# Nanobody replacements against Ac29

The nanobody studied here covers a mostly helical surface of Ac29, an Alphabaculovirus protein, along with the loop that ends the target chain. This surface mixes hydrophobic side chains with glutamates and lysines. All structures and binding effects described are computed predictions, not laboratory measurements.

Target sequence: MPALYKIYQKKEGERRRKLINQSQNDDLRRQLNEIMQIKKTLSIKIEHWERIKQITKDPREISEIERKLQCMRMEFLNFSTNKF

Starting nanobody: AVQLQASGGGFVQPGGSLRLSCAASGFTSGISKMGWFRQAPGKEREFVSAIFWVSGVAYYADSVKGRFTISRDNSKNTVYLQMNSLRAEDTATYYCAAKVNIVTSSGGIVQKTYWGQGTQVTVSS

Computed backbone of the complex, before any changes:
Amino acid sequence: MPALYKIYQKKEGERRRKLINQSQNDDLRRQLNEIMQIKKTLSIKIEHWERIKQITKDPREISEIERKLQCMRMEFLNFSTNKF
Amino acid sequence: AVQLQASGGGFVQPGGSLRLSCAASGFTSGISKMGWFRQAPGKEREFVSAIFWVSGVAYYADSVKGRFTISRDNSKNTVYLQMNSLRAEDTATYYCAAKVNIVTSSGGIVQKTYWGQGTQVTVSS
């Protein structure tokens, strides 16, 4: 049964390569999910201040809130790296 | 010129706590983000934590989640790192960093990263 031994070794090598590729894809997927969670937290804060602006009457306070919102929207749009 | 002054390092036993501070000065445009990095002897500098300056949203390296907390005080242009449940592997020089918006001569905005001098944290029994 030498042919079966060679087939078995070939299949084990292919399985190890597949697991390595899945590990690399899992790391990328985890990094992308982390970025998406941070962006979700940013969007929740943006939505919070948008609601505050809607009920605010003082024009100076509205202007300050809009400036804050503009900065937070830039934080959301420009965040694309996992580190800094 | 932008300057970052870090402080609060020291010697502590495992399980202990330390609080780092880093004050930013000398910038002409707004801070976008501040954070902490660390470098142990013979290792590459690694990310620890960062906080978005306006929103206050924070994020962490996996190795410190649940033990370290980053915070900021916008009025003092200062970022803090509360380090709890310290371990020997947390021993490193800790560097603060700031991403600062810079207005170019053409009126555009680019971001530049500035670094502090570092503060030593040593966790040993």

Numbering runs sequentially along each chain, without an antibody scheme. Initially, the binder's second recognition loop, CDR2, lies against target residues including Leu42, Met72, Glu75 and Phe79. Residues from CDR1, CDR3 and the framework surround the target's terminal Phe84. Each mutant is made from the current lead, the best design so far.

1. Q: In what direction, if any, would changing tryptophan 53 to histidine move binding?

A: Predicted binding stays put, and the current lead remains. Either CDR2 residue only grazes target Glu75, suggesting the large ring contributes little. Binder Phe47 and Lys99 gain contacts with target Phe84, without evident benefit.

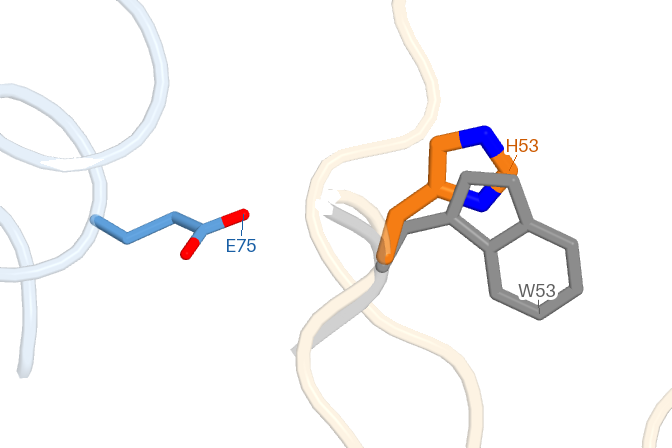
Tryptophan 53 (gray) to histidine (orange), with target Glu75 (blue). These views use one predicted model apiece and draw its polar contacts as dashes; the discussion ignores those that don't recur across predictions.

2. Q: What's the binding verdict on serine 55 to isoleucine with threonine 113 to serine?

A: Very unfavorable: predicted binding is far weaker. Binder Ser55 rests against target Met72 and hydrogen-bonds to Glu75, while binder Thr113 meets target Phe84. The mutant cannot be placed reliably. Isoleucine may crowd the serine's site, but neither replacement is tested alone.

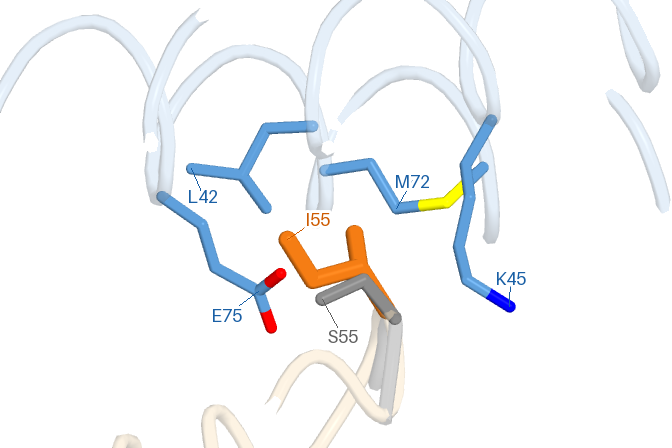
Serine 55 to isoleucine, overlaid on the earlier pose, with target Leu42, Lys45, Met72 and Glu75.

3. Q: Should phenylalanine 52 to alanine with serine 55 to valine be avoided?

A: Yes, modelled binding drops sharply, and no dependable arrangement emerges. Binder Phe52, in CDR2, lies against target Leu42, Glu75 and Phe79. Alanine removes that ring, while valine puts a branched group where serine bonds to target Glu75. Either could be responsible.

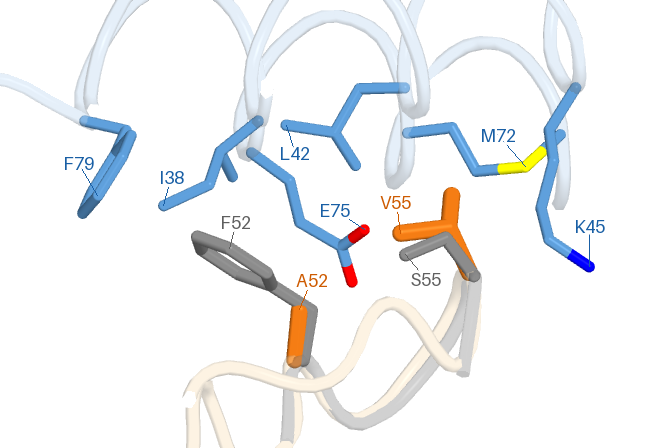
Phenylalanine 52 to alanine and serine 55 to valine, overlaid on the earlier pose, with target Leu42, Met72, Glu75 and Phe79.

4. Q: Following tyrosine 59 to asparagine and alanine 97 to leucine, how does the binder compare with the current lead?

A: It is predicted to bind worse. Tyr59, in CDR2, touches target Ile38, Phe79 and Lys83 and hydrogen-bonds to the Lys83 backbone. Asparagine keeps only Phe79, and other CDR2 contacts also fall away. Binder Leu97 still meets target Phe84, as alanine does. This pair alone cannot assign the blame.

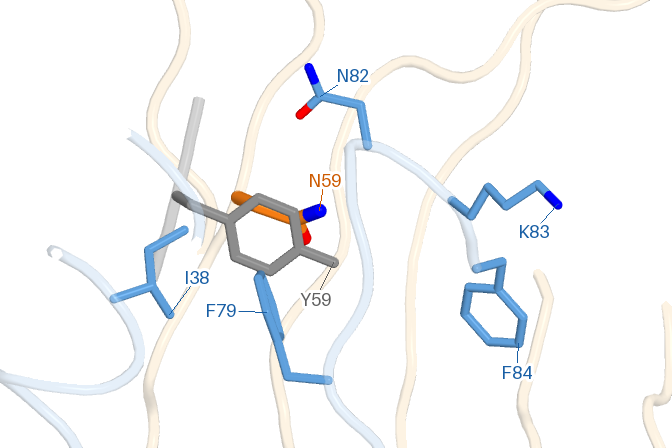
Tyrosine 59 to asparagine, with target Ile38, Phe79 and Lys83.

5. Q: Does valine 54 to phenylalanine with valine 57 to leucine make a better or a worse binder?

A: A far worse one, by prediction. Binder Val54 sits against target Cys71 and Met72, and binder Val57 against target Thr41, Leu42 and Lys45. Larger side chains may fit these helices poorly, but the mutant's placement is too uncertain to tell.

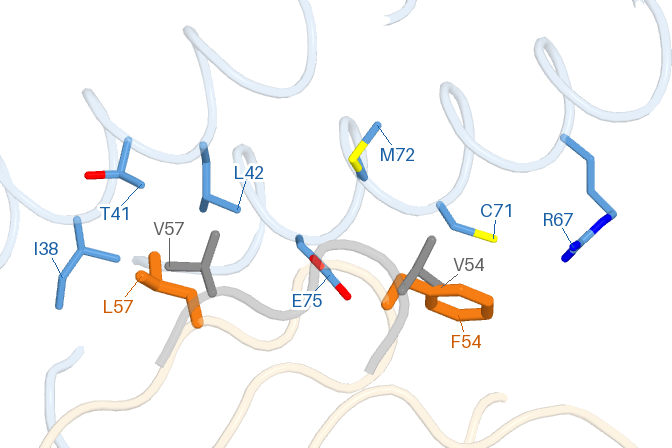
Valine 54 to phenylalanine and valine 57 to leucine, with target Thr41, Leu42, Cys71 and Met72.

6. Q: Compared with the current lead, does alanine 50 to glycine with phenylalanine 52 to tyrosine improve binding?

A: No, computed binding declines greatly. Glycine loses the alanine's contact with target Phe84. Tyrosine gains a hydrogen bond to the target's Ser80 backbone but leaves Leu42, and binder Phe47, Val57 and Tyr59 also lose contacts. The new bond apparently cannot repay the lost packing.

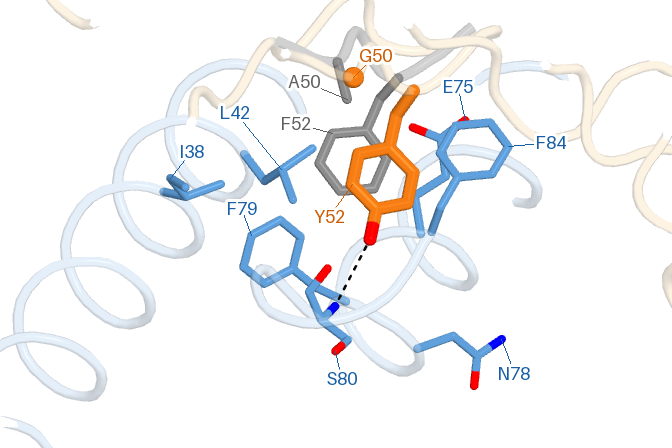
Alanine 50 to glycine and phenylalanine 52 to tyrosine, with target Leu42, Phe79, Ser80 and Phe84.

7. Q: Which way, if any, would methionine 34 to valine with tryptophan 53 to serine move binding?

A: Neither way, in the prediction, so neither is kept. Before and after, binder position 34 in CDR1 only brushes target Phe84, and position 53 only brushes target Glu75. Such marginal contact may explain the tolerance.

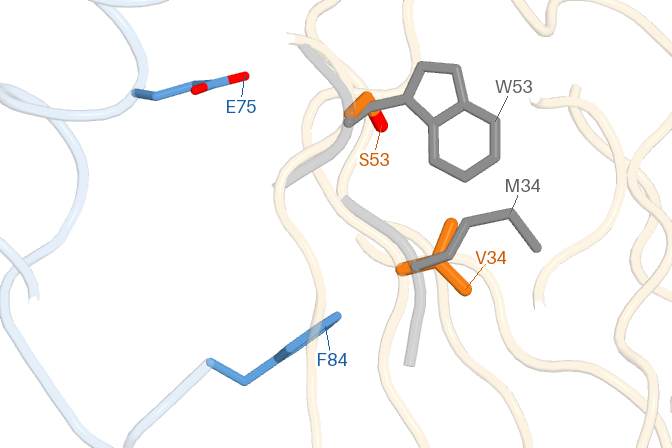
Methionine 34 to valine and tryptophan 53 to serine, with target Glu75 and Phe84.

8. Q: What's the verdict on tyrosine 59 to asparagine alone?

A: Unfavorable: weaker predicted binding. The short amide merely skims target Ile38, Phe79 and Lys83, and the backbone hydrogen bond disappears. Tyrosine's reach and broad ring seem to matter, and this replacement could suffice to explain mutant 4.

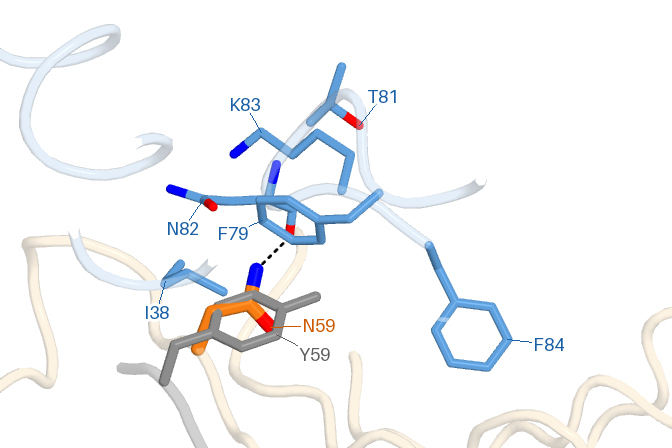
Tyrosine 59 to asparagine, with target Ile38, Phe79, Thr81, Asn82 and Lys83.

9. Q: Should serine 32 to threonine with serine 55 to alanine be avoided?

A: Not necessarily; the pair is predicted to be neutral, though it is not carried forward. Binder position 32 still hardly reaches target Glu75. Alanine keeps the contact with target Met72 but loses the hydrogen bonds to Glu75, suggesting that smallness matters more here than the hydroxyl.

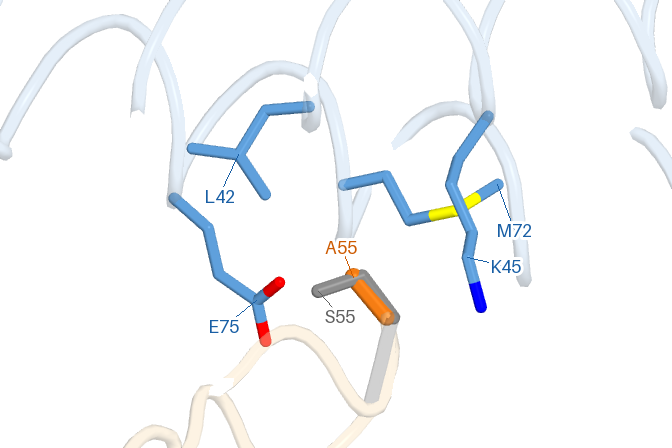
Serine 55 to alanine, with target Met72 and Glu75.

10. Q: Following tryptophan 53 to lysine and tyrosine 59 to asparagine, how does the binder compare with the current lead?

A: It is expected to bind worse. Lysine, like tryptophan, scarcely meets target Glu75. Asparagine here retains target Ile38 and the Lys83 backbone bond but loses Phe79. Given mutant 8, the missing tyrosine is the likely cause.

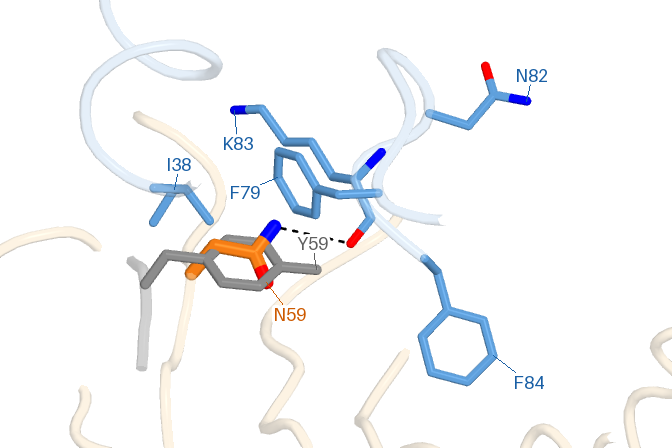
Tyrosine 59 to asparagine, with target Ile38, Phe79 and Lys83.

11. Q: Does lysine 33 to serine with serine 55 to isoleucine make a better or a worse binder?

A: A much worse one in the model, with no trustworthy placement. Shortening Lys33, in CDR1, removes a chain that lies against target Phe84. Isoleucine at binder position 55 again accompanies a large loss, which supports crowding near target Met72 without proving it.

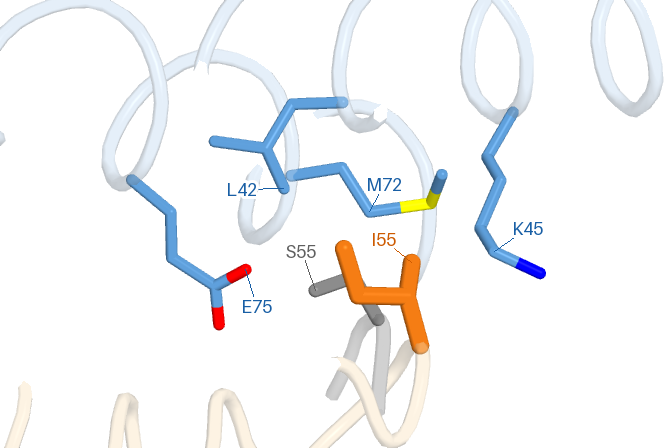
Serine 55 to isoleucine, with target Leu42, Lys45, Met72 and Glu75.

12. Q: Compared with the current lead, does phenylalanine 52 to serine improve binding?

A: No, predicted binding declines. Serine hydrogen-bonds to target Glu75 but gives up the ring's contacts with Leu42 and Phe79. Binder Val54 and Ser55 also lose their backbone bonds to that glutamate. New polar contacts seem a poor substitute for a buried hydrophobic ring.

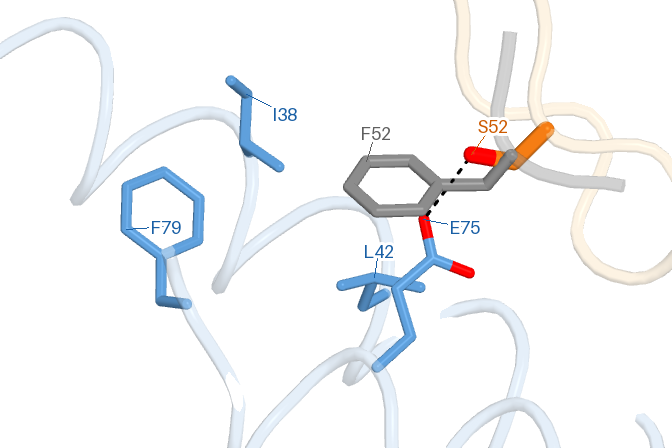
Phenylalanine 52 to serine, with target Leu42, Glu75 and Phe79.

13. Q: In what direction, if any, would tryptophan 53 to arginine move binding?

A: Upward, by prediction, and this becomes the current lead. Arginine only grazes target Cys71 and Glu75, though its positive charge may complement the glutamate. Binder Gln111 now meets target Asn78. Binder Phe47 and Lys99 gain contacts with target Phe84, but these also appear in neutral mutant 1, so they cannot alone explain the gain.

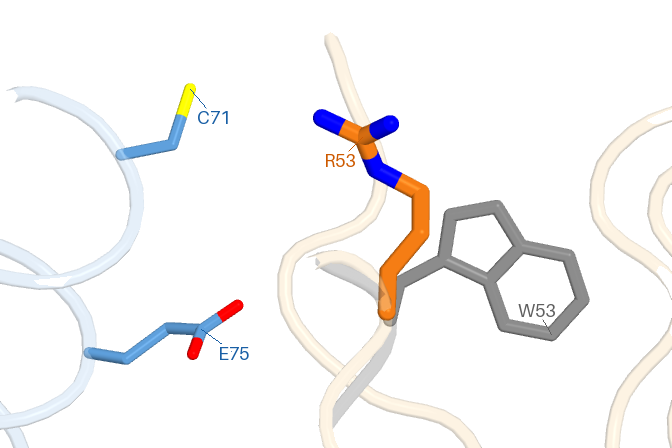
Tryptophan 53 to arginine, with target Cys71 and Glu75.

14. Q: What's the verdict on arginine 53 to tryptophan with glycine 108 to tyrosine?

A: Unfavorable: computed binding weakens, so Arg53 stays. Binder Phe47 loses target Phe84, and binder Gln111 loses target Asn78. Position 108, in CDR3, makes no lasting target contact as either residue, so the reversal at 53 is the likelier cause.

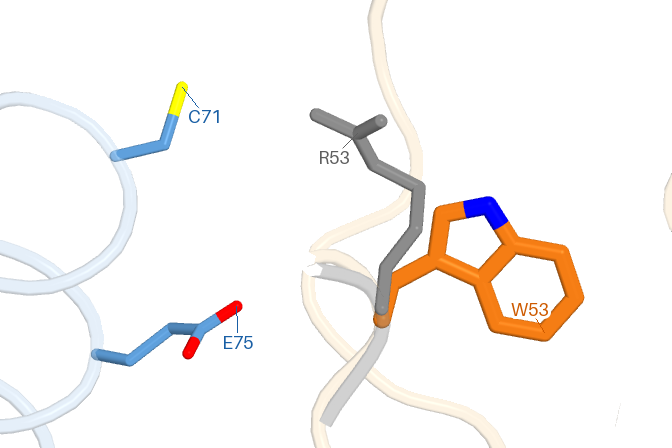
Arginine 53 to tryptophan, with target Cys71 and Glu75.

15. Q: Should valine 54 to threonine be avoided?

A: No, it boosts predicted binding and joins the current lead. Threonine, shaped much like valine, preserves the contacts with target Lys68, Cys71 and Met72 and the backbone bond to Glu75. Its hydroxyl adds a hydrogen bond to that glutamate, probably explaining the gain.

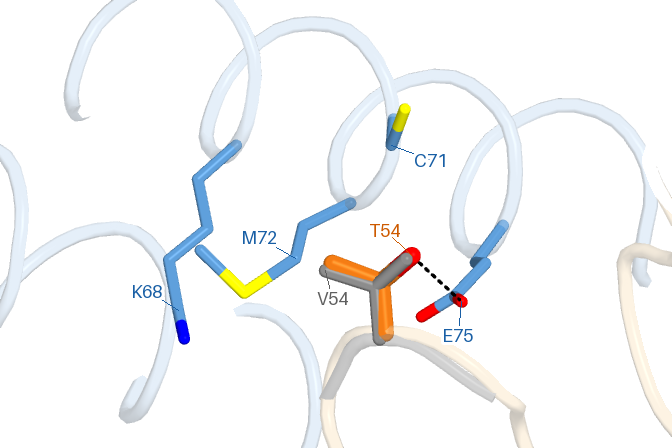
Valine 54 to threonine, with target Lys68, Cys71, Met72 and Glu75.

16. Q: Following serine 32 to aspartate and valine 57 to isoleucine, how does the binder compare with the current lead?

A: It is predicted to bind better, and both replacements are kept. Isoleucine stays against target Thr41 and Leu42 but loses Lys45. Aspartate presses closer to target Glu75 than serine does, despite their like charges. Isoleucine may fill its space better, but the contacts do not explain the gain, and neither replacement is isolated.

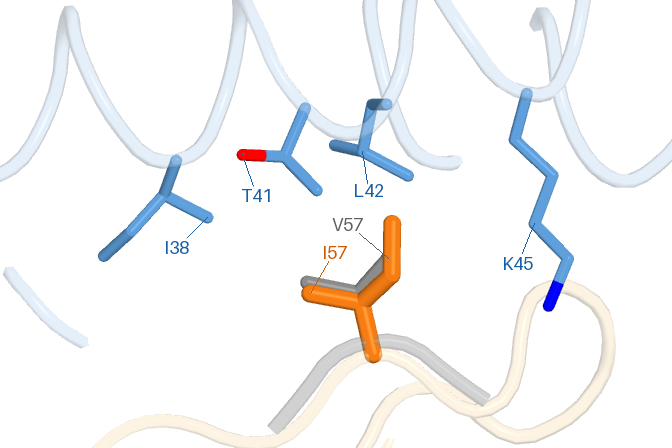
Valine 57 to isoleucine, with target Ile38, Thr41, Leu42 and Lys45.

17. Q: Does phenylalanine 52 to valine with serine 55 to arginine make a better or a worse binder?

A: A far worse one, as modelled, with no reliable bound arrangement. Valine probably cannot span target Leu42 and Phe79 as the ring does, and arginine may be too long for the site beside target Met72 and Glu75.

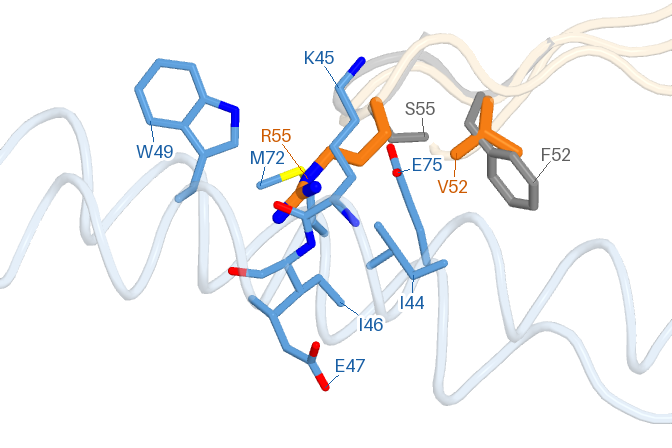
Phenylalanine 52 to valine and serine 55 to arginine, overlaid on the earlier pose, with target Lys45, Trp49, Met72 and Glu75.

18. Q: Compared with the current lead, does phenylalanine 52 to arginine improve binding?

A: No, predicted binding falls steeply, and the mutant's position is uncertain. Although arginine could in principle pair with target Glu75, burying its charge beside target Leu42 and Phe79 is probably costly.

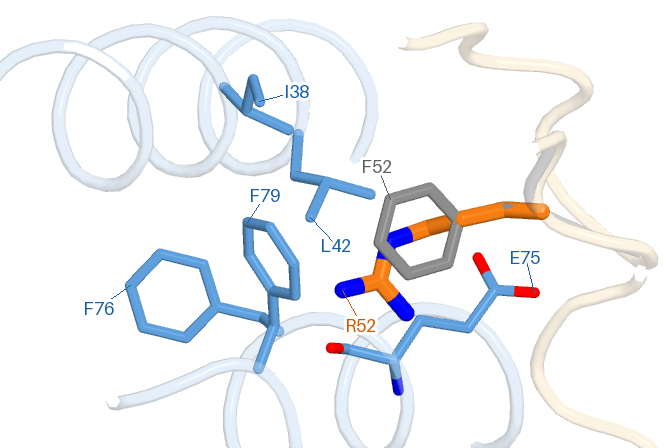
Phenylalanine 52 to arginine, overlaid on the earlier pose, with target Leu42, Glu75 and Phe79.

The best design overall is mutant 16, predicted to bind far better than the start, with a confidently modelled interface. It carries serine 32 to aspartate, tryptophan 53 to arginine, valine 54 to threonine and valine 57 to isoleucine.

Final nanobody: AVQLQASGGGFVQPGGSLRLSCAASGFTSGIDKMGWFRQAPGKEREFVSAIFRTSGIAYYADSVKGRFTISRDNSKNTVYLQMNSLRAEDTATYYCAAKVNIVTSSGGIVQKTYWGQGTQVTVSS

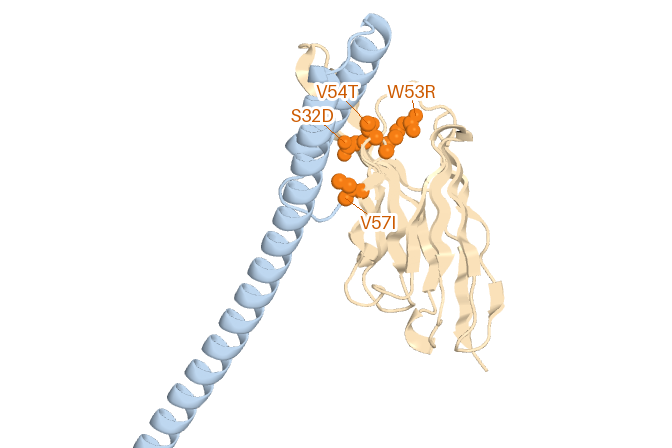
The final complex, with the target pale blue, the binder pale orange and side chains differing from the start as orange spheres.

Against Ac29, the predictions favor an interface built around CDR2. They prefer phenylalanine at binder position 52, against target Leu42 and Phe79, and tyrosine at 59, reaching target Ile38, Phe79 and Lys83. Around target Glu75, they favor a binder with arginine at 53, threonine at 54 and a small serine or alanine at 55. Binder Ile57 and Asp32 are supported only as a pair. Binder Lys33, Phe37, Phe47, Ala50, Ala97, Lys99 and Thr113 enclose target Phe84, though none is tested alone.

The predictions discourage serine or arginine at binder position 52 and asparagine at 59. On the less certain evidence of paired replacements, they also discourage bulk at 55, phenylalanine at 54 with leucine at 57, and glycine at 50 with tyrosine at 52. An added hydrogen bond appears most useful here when the existing hydrophobic packing survives.